# Substitutions in a minibinder against a lipoyl-binding domain protein

The target is a lipoyl-binding domain-containing protein from Bdellovibrionota, and the sequence used may be a single domain of it. Its binding site is built mainly from strands and loops, where many acidic side chains lie beside a small hydrophobic patch.

Target sequence: MAAEGAPKSGEYQDGKLWFQRRSSVVTIGLTDMAIEEIGSVQKIDFPDEGEDFGKGEVVLTIDGSNGSIEVTTPAAGLVQSINEKLTEEPDTVTEDPLEEGWLIKLEIEDPSDLKEYA

Starting minibinder, 63 residues: NLSDFFTKEELEFMREALRAQLRRDRHIMRTAGGREAERIERIRDIAFAIGYRVFRGLRRLAQ

The predicted pose of the binder on its target:
Amino acid sequence: MAAEGAPKSGEYQDGKLWFQRRSSVVTIGLTDMAIEEIGSVQKIDFPDEGEDFGKGEVVLTIDGSNGSIEVTTPAAGLVQSINEKLTEEPDTVTEDPLEEGWLIKLEIEDPSDLKEYA
Amino acid sequence: NLSDFFTKEELEFMREALRAQLRRDRHIMRTAGGREAERIERIRDIAFAIGYRVFRGLRRLAQ
Repeated sequence: MAAEGAPKSGEYQDGKLWFQRRSSVVTIGLTDMAIEEIGSVQKIDFPDEGEDFGKGEVVLTIDGSNGSIEVTTPAAGLVQSINEKLTEEPDTVTEDPLEEGWLIKLEIEDPSDLKEYA
Repeated sequence: NLSDFFTKEELEFMREALRAQLRRDRHIMRTAGGREAERIERIRDIAFAIGYRVFRGLRRLAQ
């Protein structure tokens, strides 16, 4: 398995999710398309830090005023961080989805899993 | 890779123990201050670093 050519950023899950990678750590969040679909955020079911997931598995669910979205992983990995600010300020997801509205950071097994999102 | 040194059962035990440790530290961090918070943060970093290696070991054994 080779990391050469694995993208540093991309979108997945039909353009509803974004990722940004630095080394083996991937930050994941919602795109504007997902926010438009779900509306205002009402509930986020975060995973535990240290919980591991395979590629394409649902890592968390967000319930919004207009619908819900299941967030899947773009690669197999271990949850390094969750954005705890969202527990108290969930509107941050819709107000700043590409920066402060990040959801989780995942330390991934193999960046080559991301090549399909190049 | 930790799978060279530990059995699957040993790695699974470590995974569960490290997850339990991370949950306890997160709970404590909500009320911790000063020196205690710094100590817990260092312990959290160590637990995650080991947990990641355990995860990779289990992934290798599943191949």

The binder presents two helices to the site. Helix 1 directs arginines toward the target's Asp48, Glu49, Glu51, Asp52 and Glu84, while helix 2 places aromatic rings around the target's Leu78. All structures and binding effects described here are computed, not measured. Every substitution is in the binder, and each mutant is built on the running best and compared with it.

## 1. Arg19Val, Arg26Glu and Arg44Pro

What happens when Arg19Val and Arg26Glu in helix 1 are combined with Arg44Pro in helix 2?

Prediction: The mutant ranks far worse, and the starting design remains the running best. Arg19 forms salt bridges with the target's Asp48 and Glu51, Arg26 with Glu49 and Glu84, and Arg44 with Glu49. Without them, the binder has no reliable placement. Lost charge pairs, a glutamate facing acids and a helix-disrupting proline could all contribute.

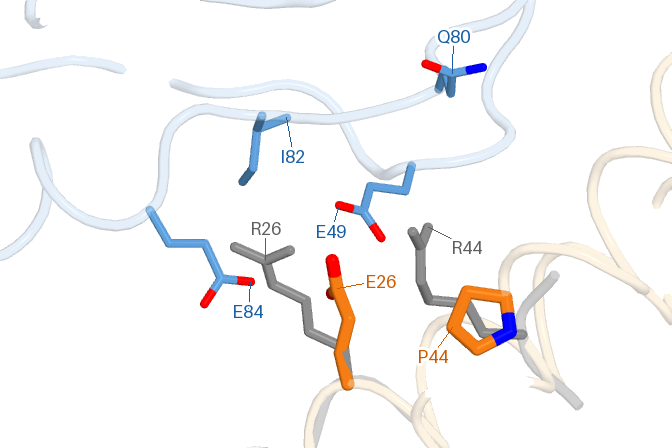
Arg26Glu and Arg44Pro are overlaid on the earlier pose, with old side chains gray, new ones orange and the target's Glu49, Gln80, Ile82 and Glu84 blue. Each close-up shows one of several predicted models, with close polar atoms joined by dashes; the description keeps to bonds found in a majority of the models.

## 2. Arg23Lys

How does Arg23Lys in helix 1 compare with the running best?

Prediction: This mutant is predicted to bind more tightly and becomes the running best. Lysine keeps the salt bridge that arginine makes with the target's Asp48. Its smaller charged group may fit this loop better, but the unchanged pairing does not explain the gain.

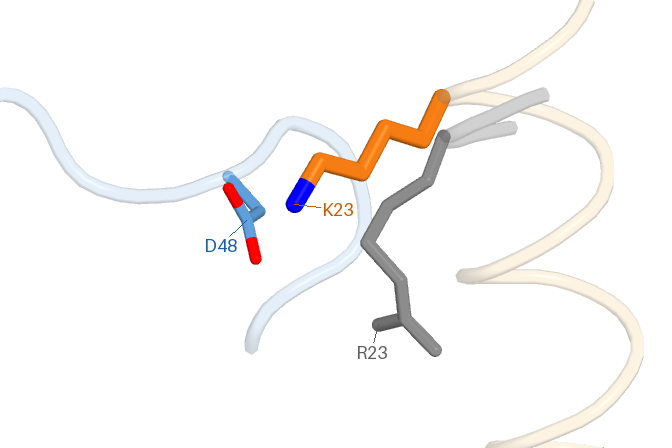
Arg23Lys is shown with the target's Asp48.

## 3. Gly51Asp

What follows from Gly51Asp in helix 2?

Prediction: The substitution is expected to reduce affinity greatly and is dropped. The binder's Gly51 only grazes the target's Leu78, and with aspartate there the binding mode becomes uncertain. A carboxylate probably suits neither the nearby hydrophobic leucine nor the site's overall negative charge.

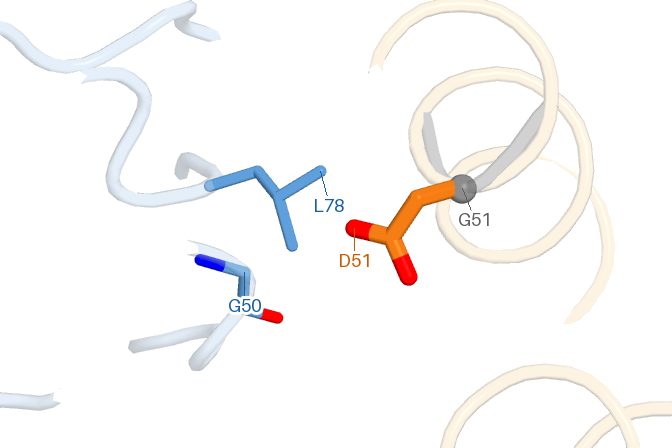
Gly51Asp is overlaid on the earlier pose beside the target's Gly50 and Leu78.

## 4. Lys23Ala, Arg30Val and Phe48Val

How does the binder fare with Lys23Ala and Arg30Val in helix 1, plus Phe48Val in helix 2?

Prediction: It is expected to be a far weaker binder and is set aside. In the running best, Lys23 pairs with the target's Asp48, Arg30 brushes Glu84, and Phe48 rests against Leu78, Val79, Gln80 and Glu107. The mutant cannot be positioned with confidence. It gives up positive charge and a broad aromatic surface together, so no single substitution can be blamed.

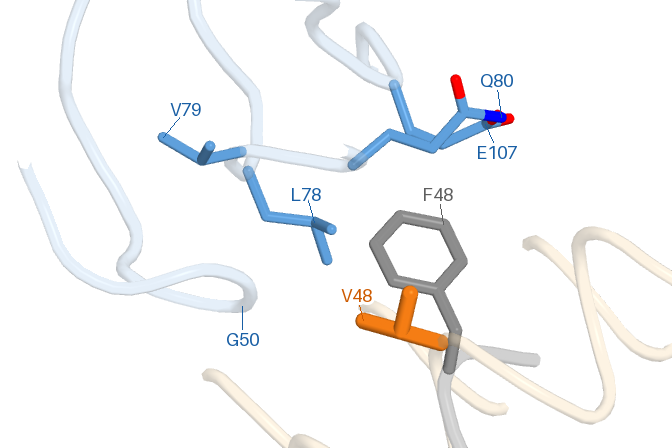
Phe48Val is shown with the target's Gly50, Leu78, Val79, Gln80 and Glu107.

## 5. Arg26Lys

What effect does Arg26Lys in helix 1 have?

Prediction: The ranking is essentially unchanged, and Arg26 stays. Lysine preserves the salt bridges to the target's Glu49 and Glu84, although it loses arginine's packing against Glu84. Positive charge seems to matter more here than the shape that carries it.

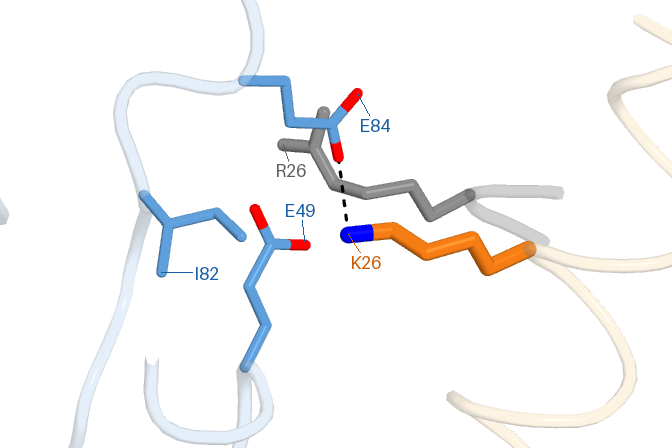
Arg26Lys appears with the target's Glu49, Ile82 and Glu84.

## 6. Leu22Phe

Where does Leu22Phe in helix 1 place the design?

Prediction: It ranks about level with the running best and is not adopted. Leucine hardly reaches the target's Glu49 and Gly50, whereas phenylalanine lies against them. Elsewhere, the binder's Lys23 gains packing with the target's Asp48, while the binder's Arg19 loses packing with the target's Gly50. These shifts may offset one another.

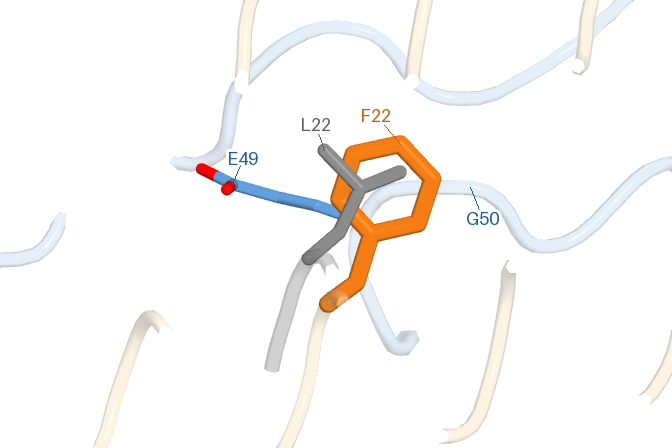
Leu22Phe is shown beside the target's Glu49 and Gly50.

## 7. Arg15Pro

What does Arg15Pro do in helix 1?

Prediction: The modelled interface deteriorates severely, so Arg15 is retained. This arginine forms a salt bridge with the target's Asp52, and no dependable complex emerges after its replacement. Proline removes the charge and lacks the backbone amide hydrogen that stabilizes a helix, so either effect could be responsible.

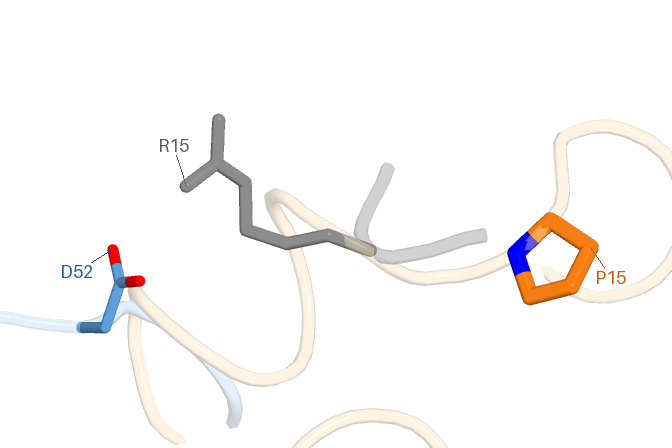
Arg15Pro is overlaid on the earlier pose near the target's Asp52.

## 8. Phe48Thr

How does the design respond to Phe48Thr in helix 2?

Prediction: The mutant is predicted to bind far more weakly and is discarded. The binder's Phe48 covers the target's strand residues Leu78, Val79, Gln80 and Glu107, while the threonine mutant has no well-defined position on the target. A short, polar side chain probably cannot cover that surface, and its branching near the backbone also suits a helix less well.

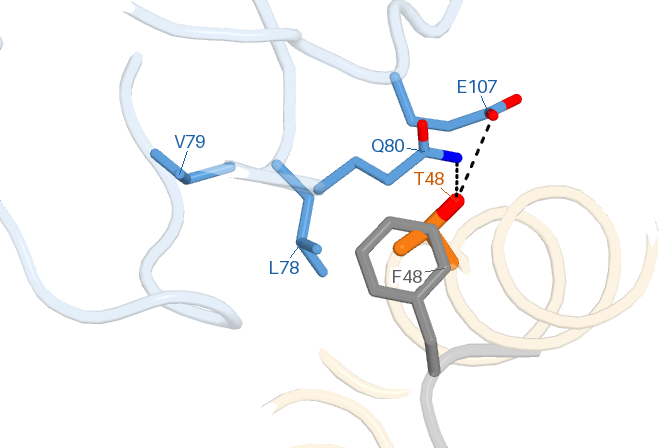
Phe48Thr appears with the target's Leu78, Val79, Gln80 and Glu107.

## 9. Arg44Phe

What is the result of Arg44Phe in helix 2?

Prediction: The substitution is expected to enhance affinity greatly and joins Lys23 in the running best. Arginine's salt bridge with the target's Glu49 gives way to phenylalanine packing against the same residue. Glutamate has nonpolar carbons beneath its charged tip, and a ring lying along them may be worth more here than the charge pair.

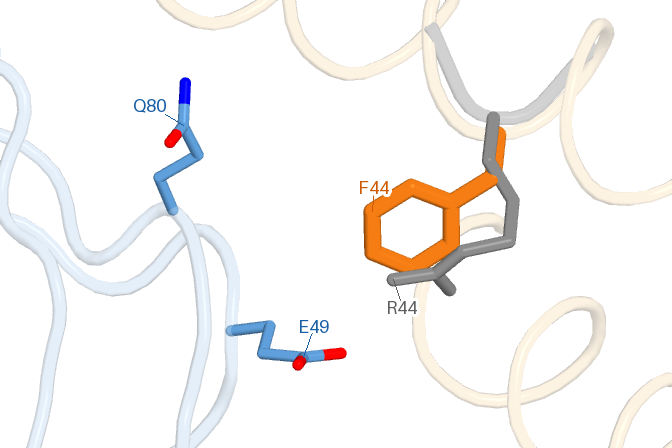
Arg44Phe is shown with the target's Glu49 and Gln80.

## 10. Ile40Ala

How does Ile40Ala in helix 2 affect the design?

Prediction: The mutant ranks worse, leaving the running best unchanged. Neither isoleucine nor alanine keeps a consistent contact with the target, so the interface contacts do not account for the decline.

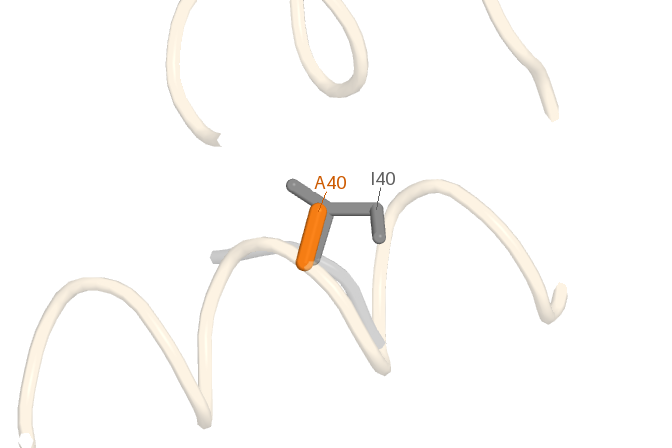
Ile40Ala is shown with no target residue close enough to draw.

## 11. Lys8Arg

What comes of Lys8Arg, early in helix 1?

Prediction: Weaker binding is predicted, and Lys8 stays. The charge is conserved and neither side chain steadily engages the target, which leaves this result unexplained.

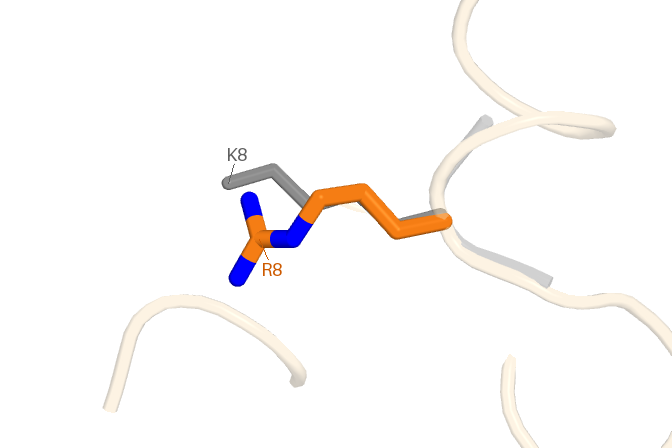
Lys8Arg is shown without target residues, as none lies near enough.

## 12. Ile40Ala, Ile43Ser and Arg56Leu

What happens when helix 2 takes Ile40Ala, Ile43Ser and Arg56Leu together?

Prediction: The mutant is expected to be a stronger binder, and all three substitutions enter the running best. Binder positions 40 and 43 make no lasting target contact before or after, and Leu56 rests against the target's Glu109 as Arg56 does. Because Ile40Ala alone ranks worse, the gain presumably comes from one or both of the others, or from the combination. The contacts do not settle which.

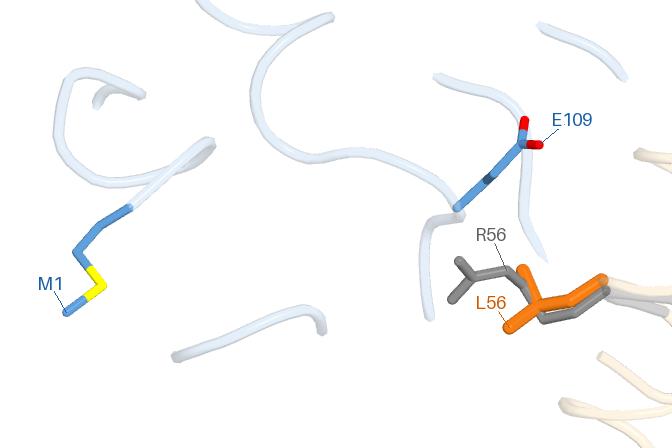
Arg56Leu appears with the target's Met1 and Glu109.

## 13. Leu22Lys, Arg30Lys and Arg59Ala

How do Leu22Lys and Arg30Lys in helix 1 perform alongside Arg59Ala in helix 2?

Prediction: The combination ranks far worse and is not kept. In the running best, Leu22 skims the target's Glu49 and Gly50, Arg30 now forms a salt bridge with Glu84, and Arg59 both lies against Glu109 and pairs with its charge. The mutant's placement is unreliable. Losing the Arg59 interaction is a plausible cause, but neither new lysine can be ruled out.

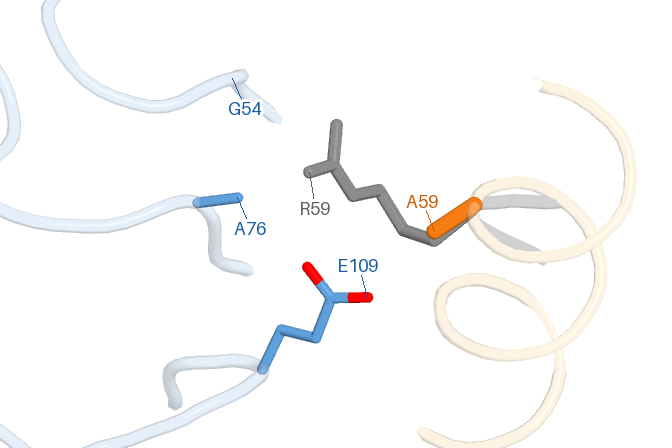
Arg59Ala is overlaid on the earlier pose with the target's Gly54, Ala76 and Glu109.

## 14. Arg15Tyr, Arg26His and Phe55Gln

What is the joint effect of Arg15Tyr and Arg26His in helix 1 and Phe55Gln in helix 2?

Prediction: A large reduction in affinity is expected, and the running best stands. Before the change, Arg15 pairs with the target's Asp52, Arg26 pairs with Glu49 and Glu84, and Phe55 nestles among Asp52, Ala76, Gly77, Leu78 and Glu109. Afterward there is no convincing bound arrangement. Reduced charge on one helix and a lost ring on the other may both matter.

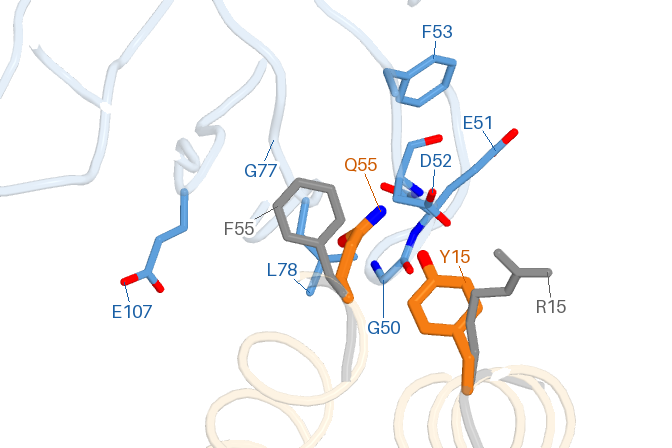
Phe55Gln and Arg15Tyr are overlaid on the earlier pose with the target's Gly50, Glu51, Asp52, Phe53, Gly77, Leu78 and Glu107.

## 15. His27Asn, Glu36Arg and Gly51Ala

Where does a mutant with His27Asn in helix 1, and Glu36Arg and Gly51Ala in helix 2, rank?

Prediction: It ranks about the same, and none of its substitutions is carried forward. Binder positions 27 and 36 have no persistent target contact in either form, and Ala51, like glycine, only brushes the target's Leu78. Set beside Gly51Asp, this suggests that position 51 accepts a small neutral side chain more readily than a larger, charged one.

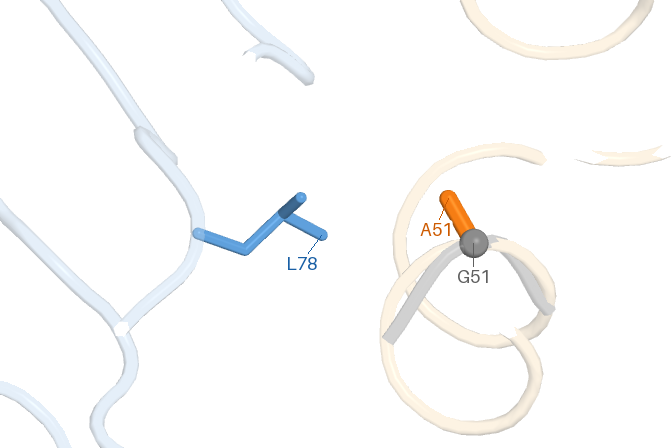
Gly51Ala is shown beside the target's Leu78.

## 16. Tyr52Arg

What does Tyr52Arg in helix 2 change?

Prediction: The modelled interface deteriorates sharply, so Tyr52 remains. Tyrosine lies against the target's Leu78, Glu107 and Ile108 and hydrogen-bonds to the Ile108 backbone. Arginine keeps the packing with Glu107 and adds a salt bridge to it, but loses the rest. The new charge pair apparently cannot replace the ring's fit and its hydrogen bond.

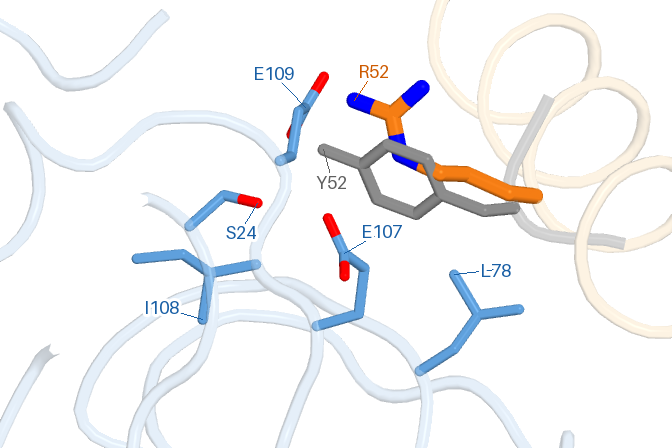
Tyr52Arg appears with the target's Ser24, Leu78, Glu107, Ile108 and Glu109.

## 17. Phe48Tyr, Phe55Asn and Arg59Tyr

How does the binder fare with Phe48Tyr, Phe55Asn and Arg59Tyr, all in helix 2?

Prediction: It is predicted to bind much more weakly and is not adopted. In the running best, Phe48 and Phe55 both contact the target's Leu78 and its neighbors, and Arg59 pairs with the target's Glu109. The mutant yields no trustworthy binding geometry. Added polarity at the hydrophobic patch and a lost salt bridge are likely contributors, though their effects cannot be separated.

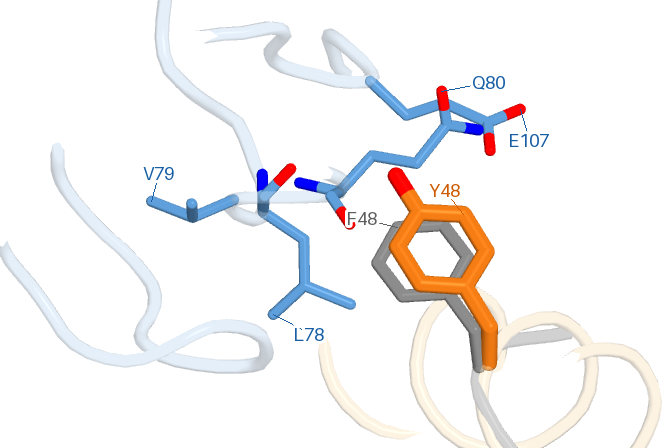
Phe48Tyr is overlaid on the earlier pose with the target's Leu78, Val79, Gln80 and Glu107.

## The overall best and what the predictions favor

The overall best is mutant 12, which carries Arg23Lys, Ile40Ala, Ile43Ser, Arg44Phe and Arg56Leu. It ranks far better than the start, and its interface is modelled with confidence.

Final sequence: NLSDFFTKEELEFMREALRAQLKRDRHIMRTAGGREAERAERSFDIAFAIGYRVFLGLRRLAQ

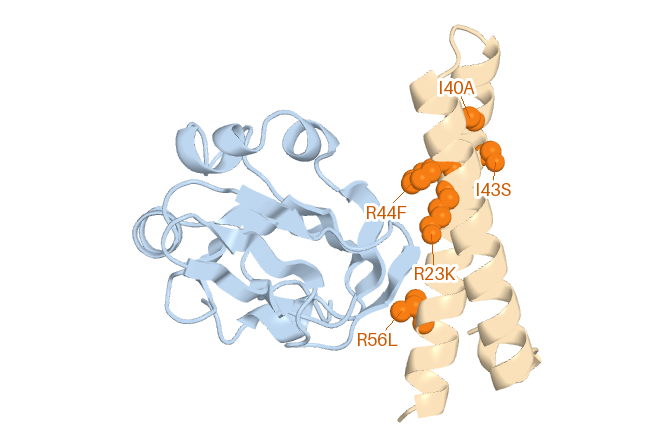
The whole final complex shows the target in pale blue and the binder in pale orange, with side chains that differ from the start as orange spheres.

The predictions favor positive side chains on helix 1 opposite the target's acids: Arg15 with Asp52, Arg19 with Asp48 and Glu51, Lys23 with Asp48, Arg26 with Glu49 and Glu84, and Arg30 with Glu84. Lysine is preferred to arginine at binder position 23 and is about equivalent at 26.

On helix 2, they favor aromatic packing. The binder's Phe48, Tyr52 and Phe55 gather around the target's Leu78, with Tyr52 also hydrogen-bonding to the target's Ile108 backbone. Phe44 lies against the target's Glu49, while Leu56 and the positive Arg59 meet the target's Glu109. Single substitutions support the rings at 44, 48 and 52, whereas the evidence for binder positions 19, 30, 55, 56 and 59 comes only from contacts and combined changes.

The predictions argue against proline within the helices, aspartate at binder position 51, a small side chain at 48 and stripping positive charge from helix 1. They also caution against answering every target acid with a base: at binder positions 44 and 52, an aromatic ring ranks far better than an arginine that forms a salt bridge.